Client: How does a nanobody grip helices where greasy methionines and leucines lie among acidic side chains? That is the problem this site on the tail tape measure chaperone protein from Caudoviricetes poses.

The target is: MKKQTKSFSIDLIIDGKKRKFTKKGVKVKTMRSILKYYRDMEEMTEAMARGEKVDDLAVLDSMIVLLVEIFEMPEVTFEAIENSIELEDISTILENILGTIMGVDESKEA

The starting nanobody is: EVQLVESGGGLVQPGGSLTLSCAASGFIFSLSFMAWYRQAPGKKRELVAGVLLDRITGYMDSVKGRFTISRDNAKNSVYLQMNSLRAEDTAVYYCAAKELFSENSDKLYWGQGTLVTVSS

Consultant: It has to cover nonpolar surface while leaving nearby charges with water or a polar partner. Every structure and outcome here is computed, and none is measured. Numbering runs sequentially along each chain and follows no antibody scheme.

Client: Is the binder with F33S in CDR1 and L53Y in CDR2 worth synthesizing for tighter binding?

Consultant: No, it is predicted to bind far worse than the start. F33 rests on target T45, M48 and A49, and L53 on target M63 and S91. The variant cannot be placed reliably. Serine may uncover nonpolar surface, or tyrosine may crowd its neighbours, but the two effects cannot be separated.

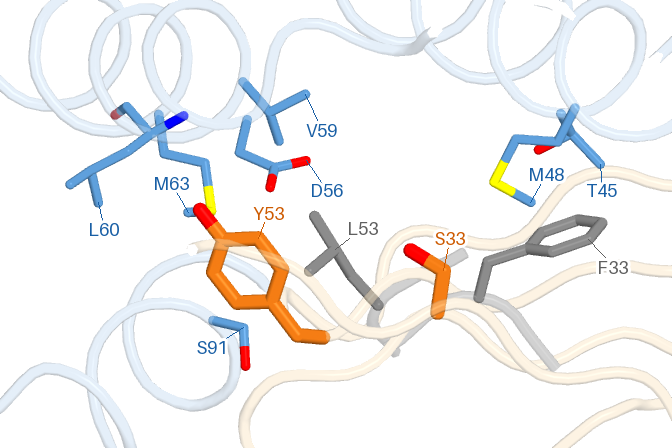
F33S and L53Y near target T45, M48, M63 and S91, with old side chains gray, new ones orange and target residues blue. Only one of the repeated predictions is pictured each time, with dashes for its possible hydrogen bonds; the description keeps to bonds found in a majority of the models.

Client: Should L53K with L108F bind worse than the start?

Consultant: Yes, worse is the prediction, and its position on the target is uncertain. Binder L108, in CDR3, has no stable contact to lose. That casts suspicion on putting lysine's charge beside target M63, though it does not isolate it.

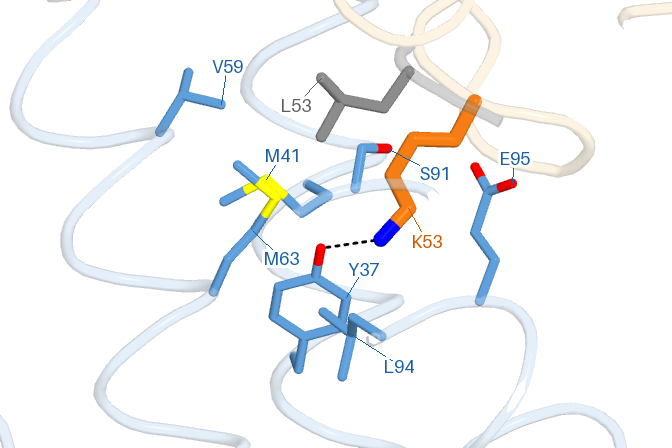
L53K beside target M41, M63, S91 and E95.

Client: Does I28L with L52D weaken the interaction?

Consultant: Yes, it is expected to, so the start remains the best design so far. I28 in CDR1 lies against target E88, and L52 in CDR2 against target T45 and M48. No dependable arrangement emerges afterward. Burying aspartate against methionine is plausibly the costlier replacement.

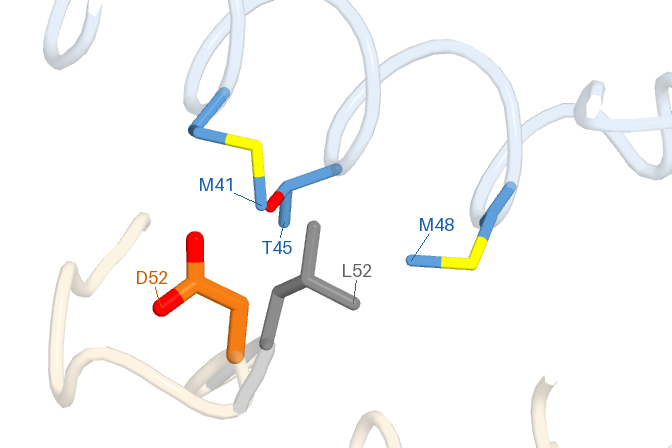
L52D with target M41, T45 and M48.

Client: Rate G58H, in CDR2, as a modification.

Consultant: Most likely beneficial to predicted binding, and it is carried forward. Glycine makes no lasting contact, whereas histidine reaches target E46. A polar ring that can donate hydrogen bonds probably suits this acidic neighbour, and it adds surface where there is otherwise no side chain.

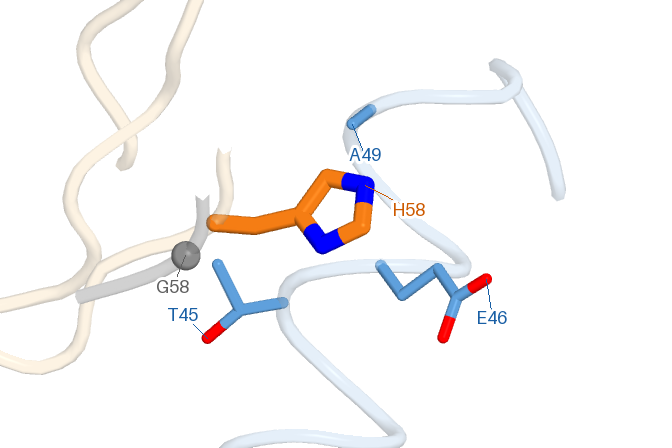
G58H beside target T45, E46 and A49.

Client: Is adding S30K and L100Y worth a synthesis?

Consultant: No, modelled binding is worse than with G58H alone. S30 in CDR1 hydrogen-bonds to the backbone of target E88, and L100 in CDR3 sits on target D56 and V59. The new contacts are uncertain, but either larger side chain might disturb a close fit.

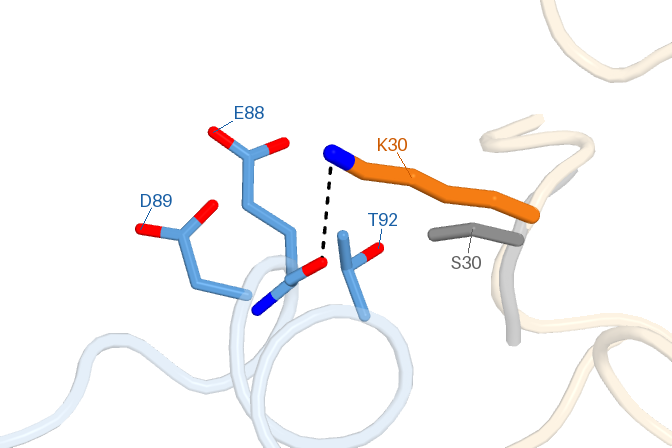
S30K near target E88, D89 and T92.

Client: Should D54K with D106K bind worse than the best design so far?

Consultant: No, it is predicted to bind about the same, and is not kept. Binder position 54, in CDR2, touches target E95 with either charge, while position 106, in CDR3, loses a faint contact with target K53. Lysine beside glutamate sounds attractive, yet this pair brings no net gain.

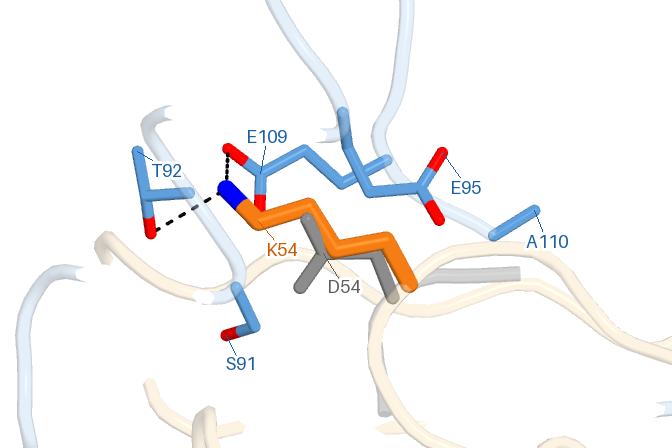
D54K near target S91, T92 and E95.

Client: Does Y59H weaken the interaction?

Consultant: No, computed binding is essentially unaffected, and tyrosine stays. Neither side chain at this CDR2 position holds the target steadily. Elsewhere, binder L53 leaves target S91 and binder S105 loses its hydrogen bond to target D56, which suggests those contacts are dispensable.

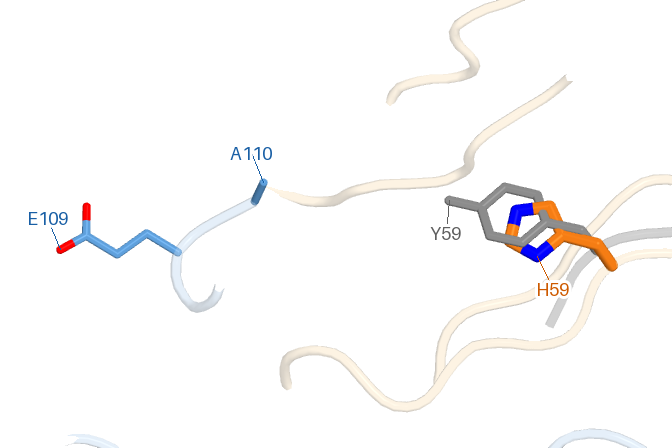
Y59H with target E109 and A110.

Client: How would you rate K98R with F101L, both in CDR3?

Consultant: Beneficial, by the prediction, and both are kept. K98 only grazes target M48 at this stage, while arginine hydrogen-bonds to the backbone of target E52. L101 retains phenylalanine's backbone hydrogen bond to target D56 and its contacts with target D56 and L60, though here it misses L87. Arginine's reach and multiple donors may explain the gain, but neither replacement is tried alone.

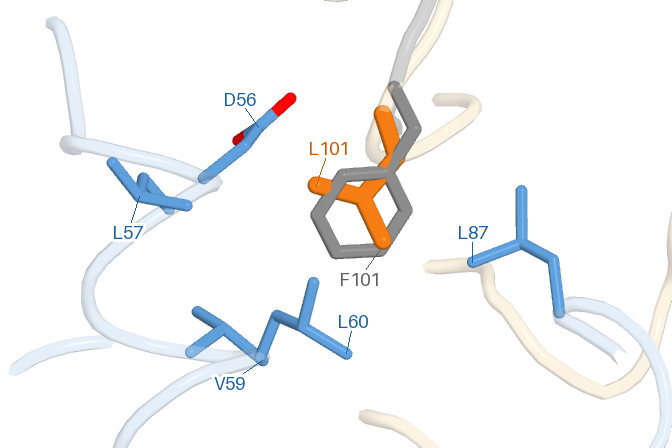
F101L among target D56, L57, L60 and L87.

Client: Is I56R, in CDR2, worth making for tighter binding?

Consultant: No, it is expected to bind worse. Isoleucine nestles against target Y38, M41 and E42. Arginine keeps the first two but loses E42 despite their opposite charges, and a new contact between binder L52 and target M44 does not compensate. The patch seems to prefer an uncharged, nonpolar partner.

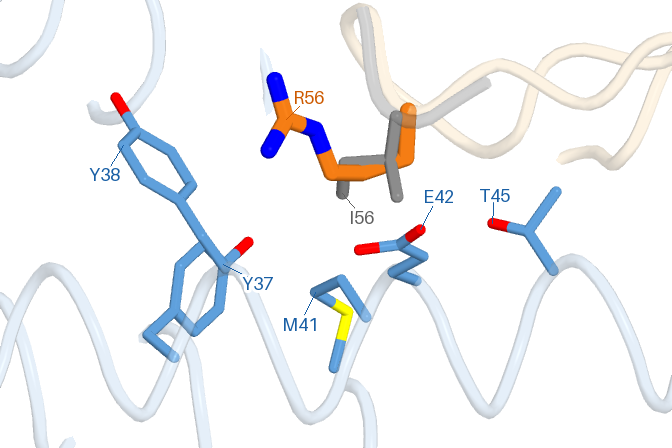
I56R beside target Y38, M41 and E42.

Client: Should I56F bind worse than the best design so far?

Consultant: No, it is predicted to bind far better, and is carried forward. Phenylalanine keeps target Y38 and M41, gives up E42, and adds target Y37 and T45. Binder R55 also reaches target Y38, while binder F33 leaves target T45. A broad aromatic ring probably fills the space by two tyrosines and a methionine more completely than isoleucine, without arginine's charge.

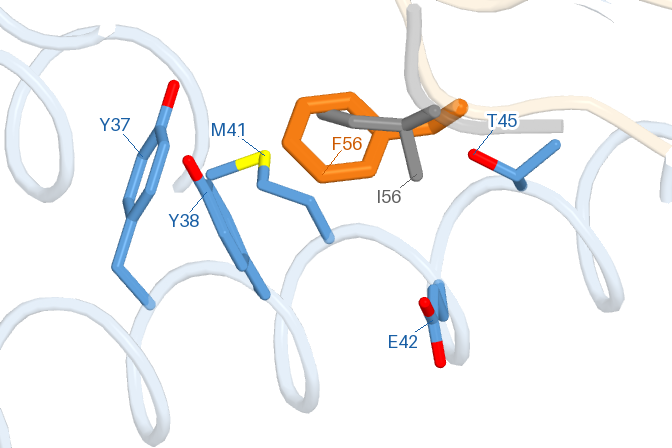
I56F among target Y37, Y38, M41 and T45.

Client: Does Y59I weaken binding?

Consultant: No, the modelled interaction is much the same, so it is not adopted. Isoleucine, like tyrosine and histidine, finds no lasting partner on the target, which probably explains this position's tolerance.

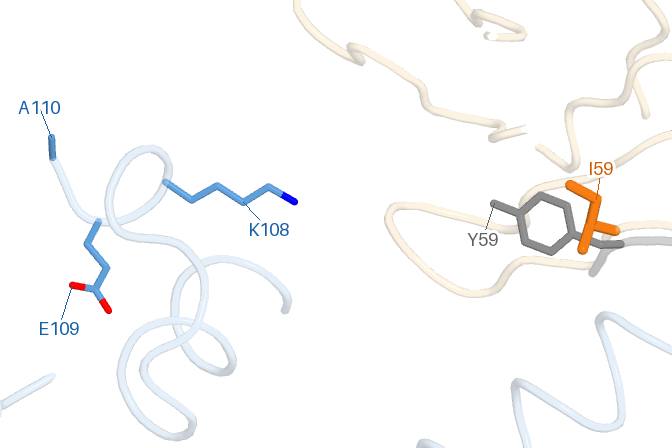
Y59I with target K108, E109 and A110.

Client: Rate D54K combined with E99P in CDR3.

Consultant: Most likely beneficial in the prediction, and both join the best design so far. Binder D54 now sits close to the like charge of target E95, and lysine keeps the contact without that repulsion. Binder position 99 only brushes target D56 either way, but proline removes another acid and may stiffen the loop.

Nearby, binder R98 moves its hydrogen bond from the backbone of target E52 to that of V54 and gains target M48. Binder L100 gains target V59, and S105 loses its bond to target D56. Since D54K brings no gain in its earlier pairing, charge reversal alone cannot take the credit.

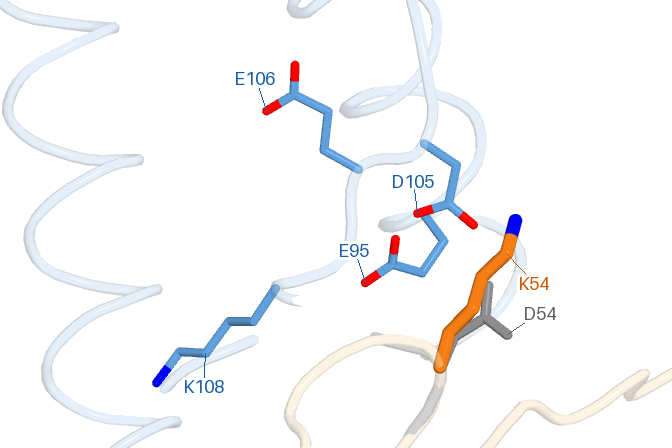
D54K near target E95, D105 and E106.

Client: Is L31I with F56I worth synthesizing?

Consultant: No, predicted binding is far worse. In CDR1, L31 touches target L87 and I90, whereas I31 reaches only L87. Binder position 56 trades target Y37, Y38 and T45 for E42, keeping M41. Binder H58 loses a hydrogen bond to target E46, although S105 regains its bond to target D56. Losing the ring probably matters, given its effect alone, but L31I may contribute.

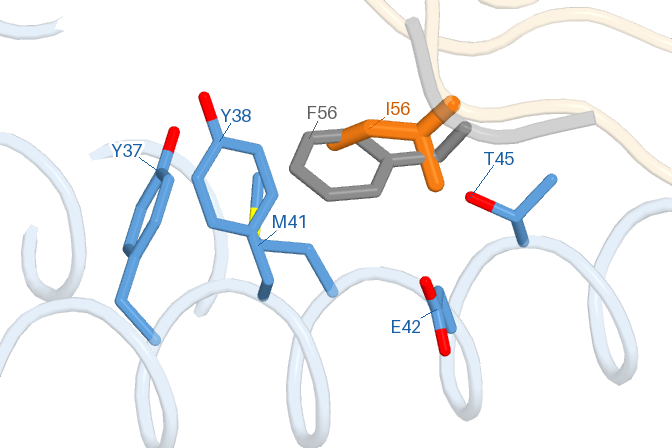
F56I beside target Y37, Y38, M41 and E42.

Client: Should F33V with T57H bind worse than the best design so far?

Consultant: Yes, it is computed to bind worse. Valine still meets target M48 and A49, perhaps covering them less fully, and position 57 in CDR2 stays marginal, skimming target T45 but no longer E46. Binder H58 loses its E46 hydrogen bond and A49 contact, and F56 trades target T45 for E42. New framework contacts, from binder Y37 to the backbone of target A49 and from binder L47 to target R50, apparently cannot make up for this.

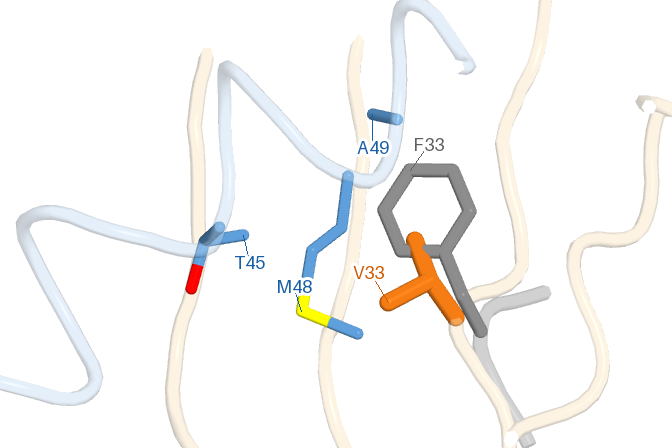
F33V with target T45, M48 and A49.

Client: Does K107E weaken the interaction?

Consultant: No, expected binding hardly changes, and lysine stays. Neither residue at this CDR3 position makes a stable target contact, so the reversed charge probably lies too far away to matter.

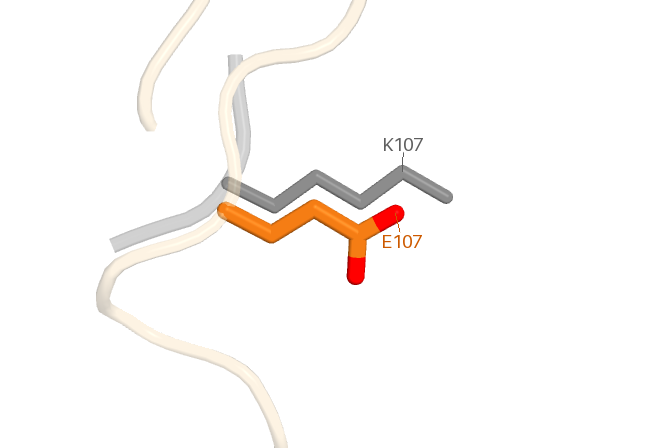
K107E, with no target residue near enough to be drawn.

Client: How do you rate F56I with R98N?

Consultant: Harmful, with a large predicted loss. Isoleucine gives up target Y37 and T45 while picking up E42. Asparagine still touches target M48, but is short and neutral, and lacks arginine's salt bridge to target D56 and hydrogen bond to the V54 backbone. Among other shifts, binder H58 again loses its bond to target E46. Both replacements plausibly hurt, in unknown shares.

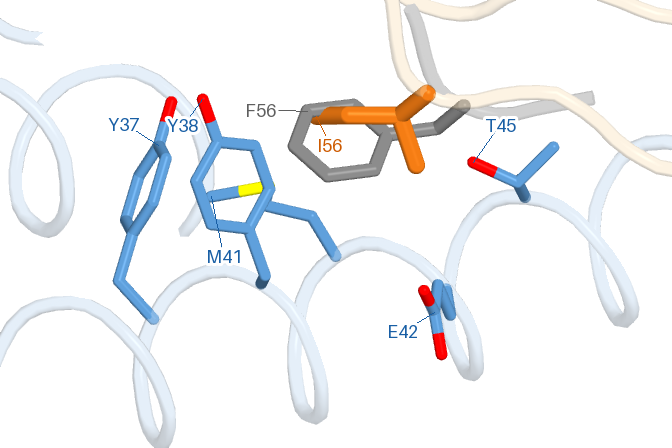
F56I among target Y37, Y38, M41, E42 and T45.

Client: Is F33W worth making for tighter binding?

Consultant: Probably not; computed binding looks unchanged, so phenylalanine stays. Tryptophan keeps target M48 and A49 and adds T45, while binder S30 loses a backbone hydrogen bond to target S91. The larger ring seems to fit, but gain and loss may cancel.

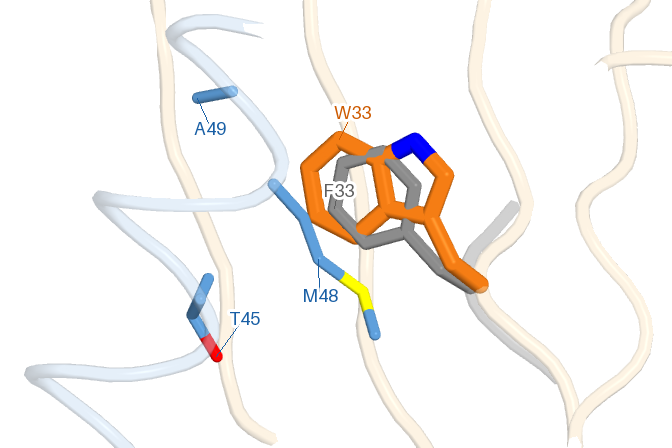
F33W against target T45, M48 and A49.

Client: Which design ranks highest overall?

Consultant: The one carrying D54K, I56F, G58H, K98R, E99P and F101L. It is predicted to bind far better than the start, with a confidently modelled interface.

Its sequence is: EVQLVESGGGLVQPGGSLTLSCAASGFIFSLSFMAWYRQAPGKKRELVAGVLLKRFTHYMDSVKGRFTISRDNAKNSVYLQMNSLRAEDTAVYYCAARPLLSENSDKLYWGQGTLVTVSS

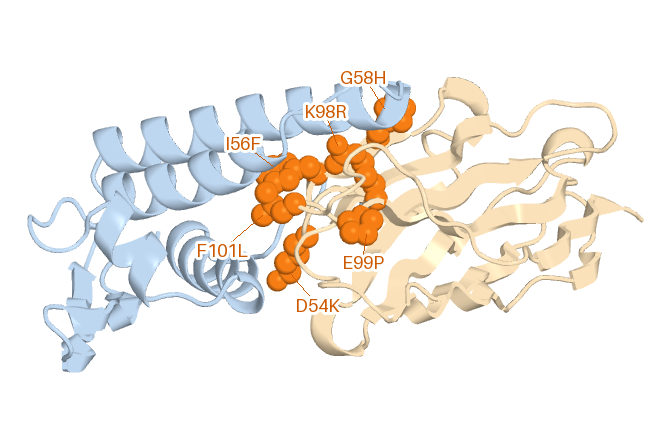
The whole final complex, with the target pale blue, the binder pale orange and side chains that differ from the start as orange spheres.

Client: So what does this target want from a binder?

Consultant: The predictions most clearly favor phenylalanine at binder position 56, against target Y37, Y38, M41 and T45, and histidine at 58, beside target E46. Each has the support of a single replacement. At binder position 33, either phenylalanine or tryptophan serves over target M48 and A49.

Paired replacements give less certain support to arginine at 98, which joins binder L100 and L101 around target D56, and to K54 together with P99. They also favor keeping the binder's leucines at 31, 52 and 53 on nonpolar surface, and its small S30 by the backbone of target E88. Binder R55 forms a salt bridge with target E95, but is never varied.

The predictions discourage charges at binder positions 52, 53 and 56, and smaller side chains at 33, 56 and 98, while the replacements at 59 and 107 offer little. Acidic as this site is, they favor covering its methionines and tyrosines with nonpolar side chains and saving polar or positive groups for the acids around them.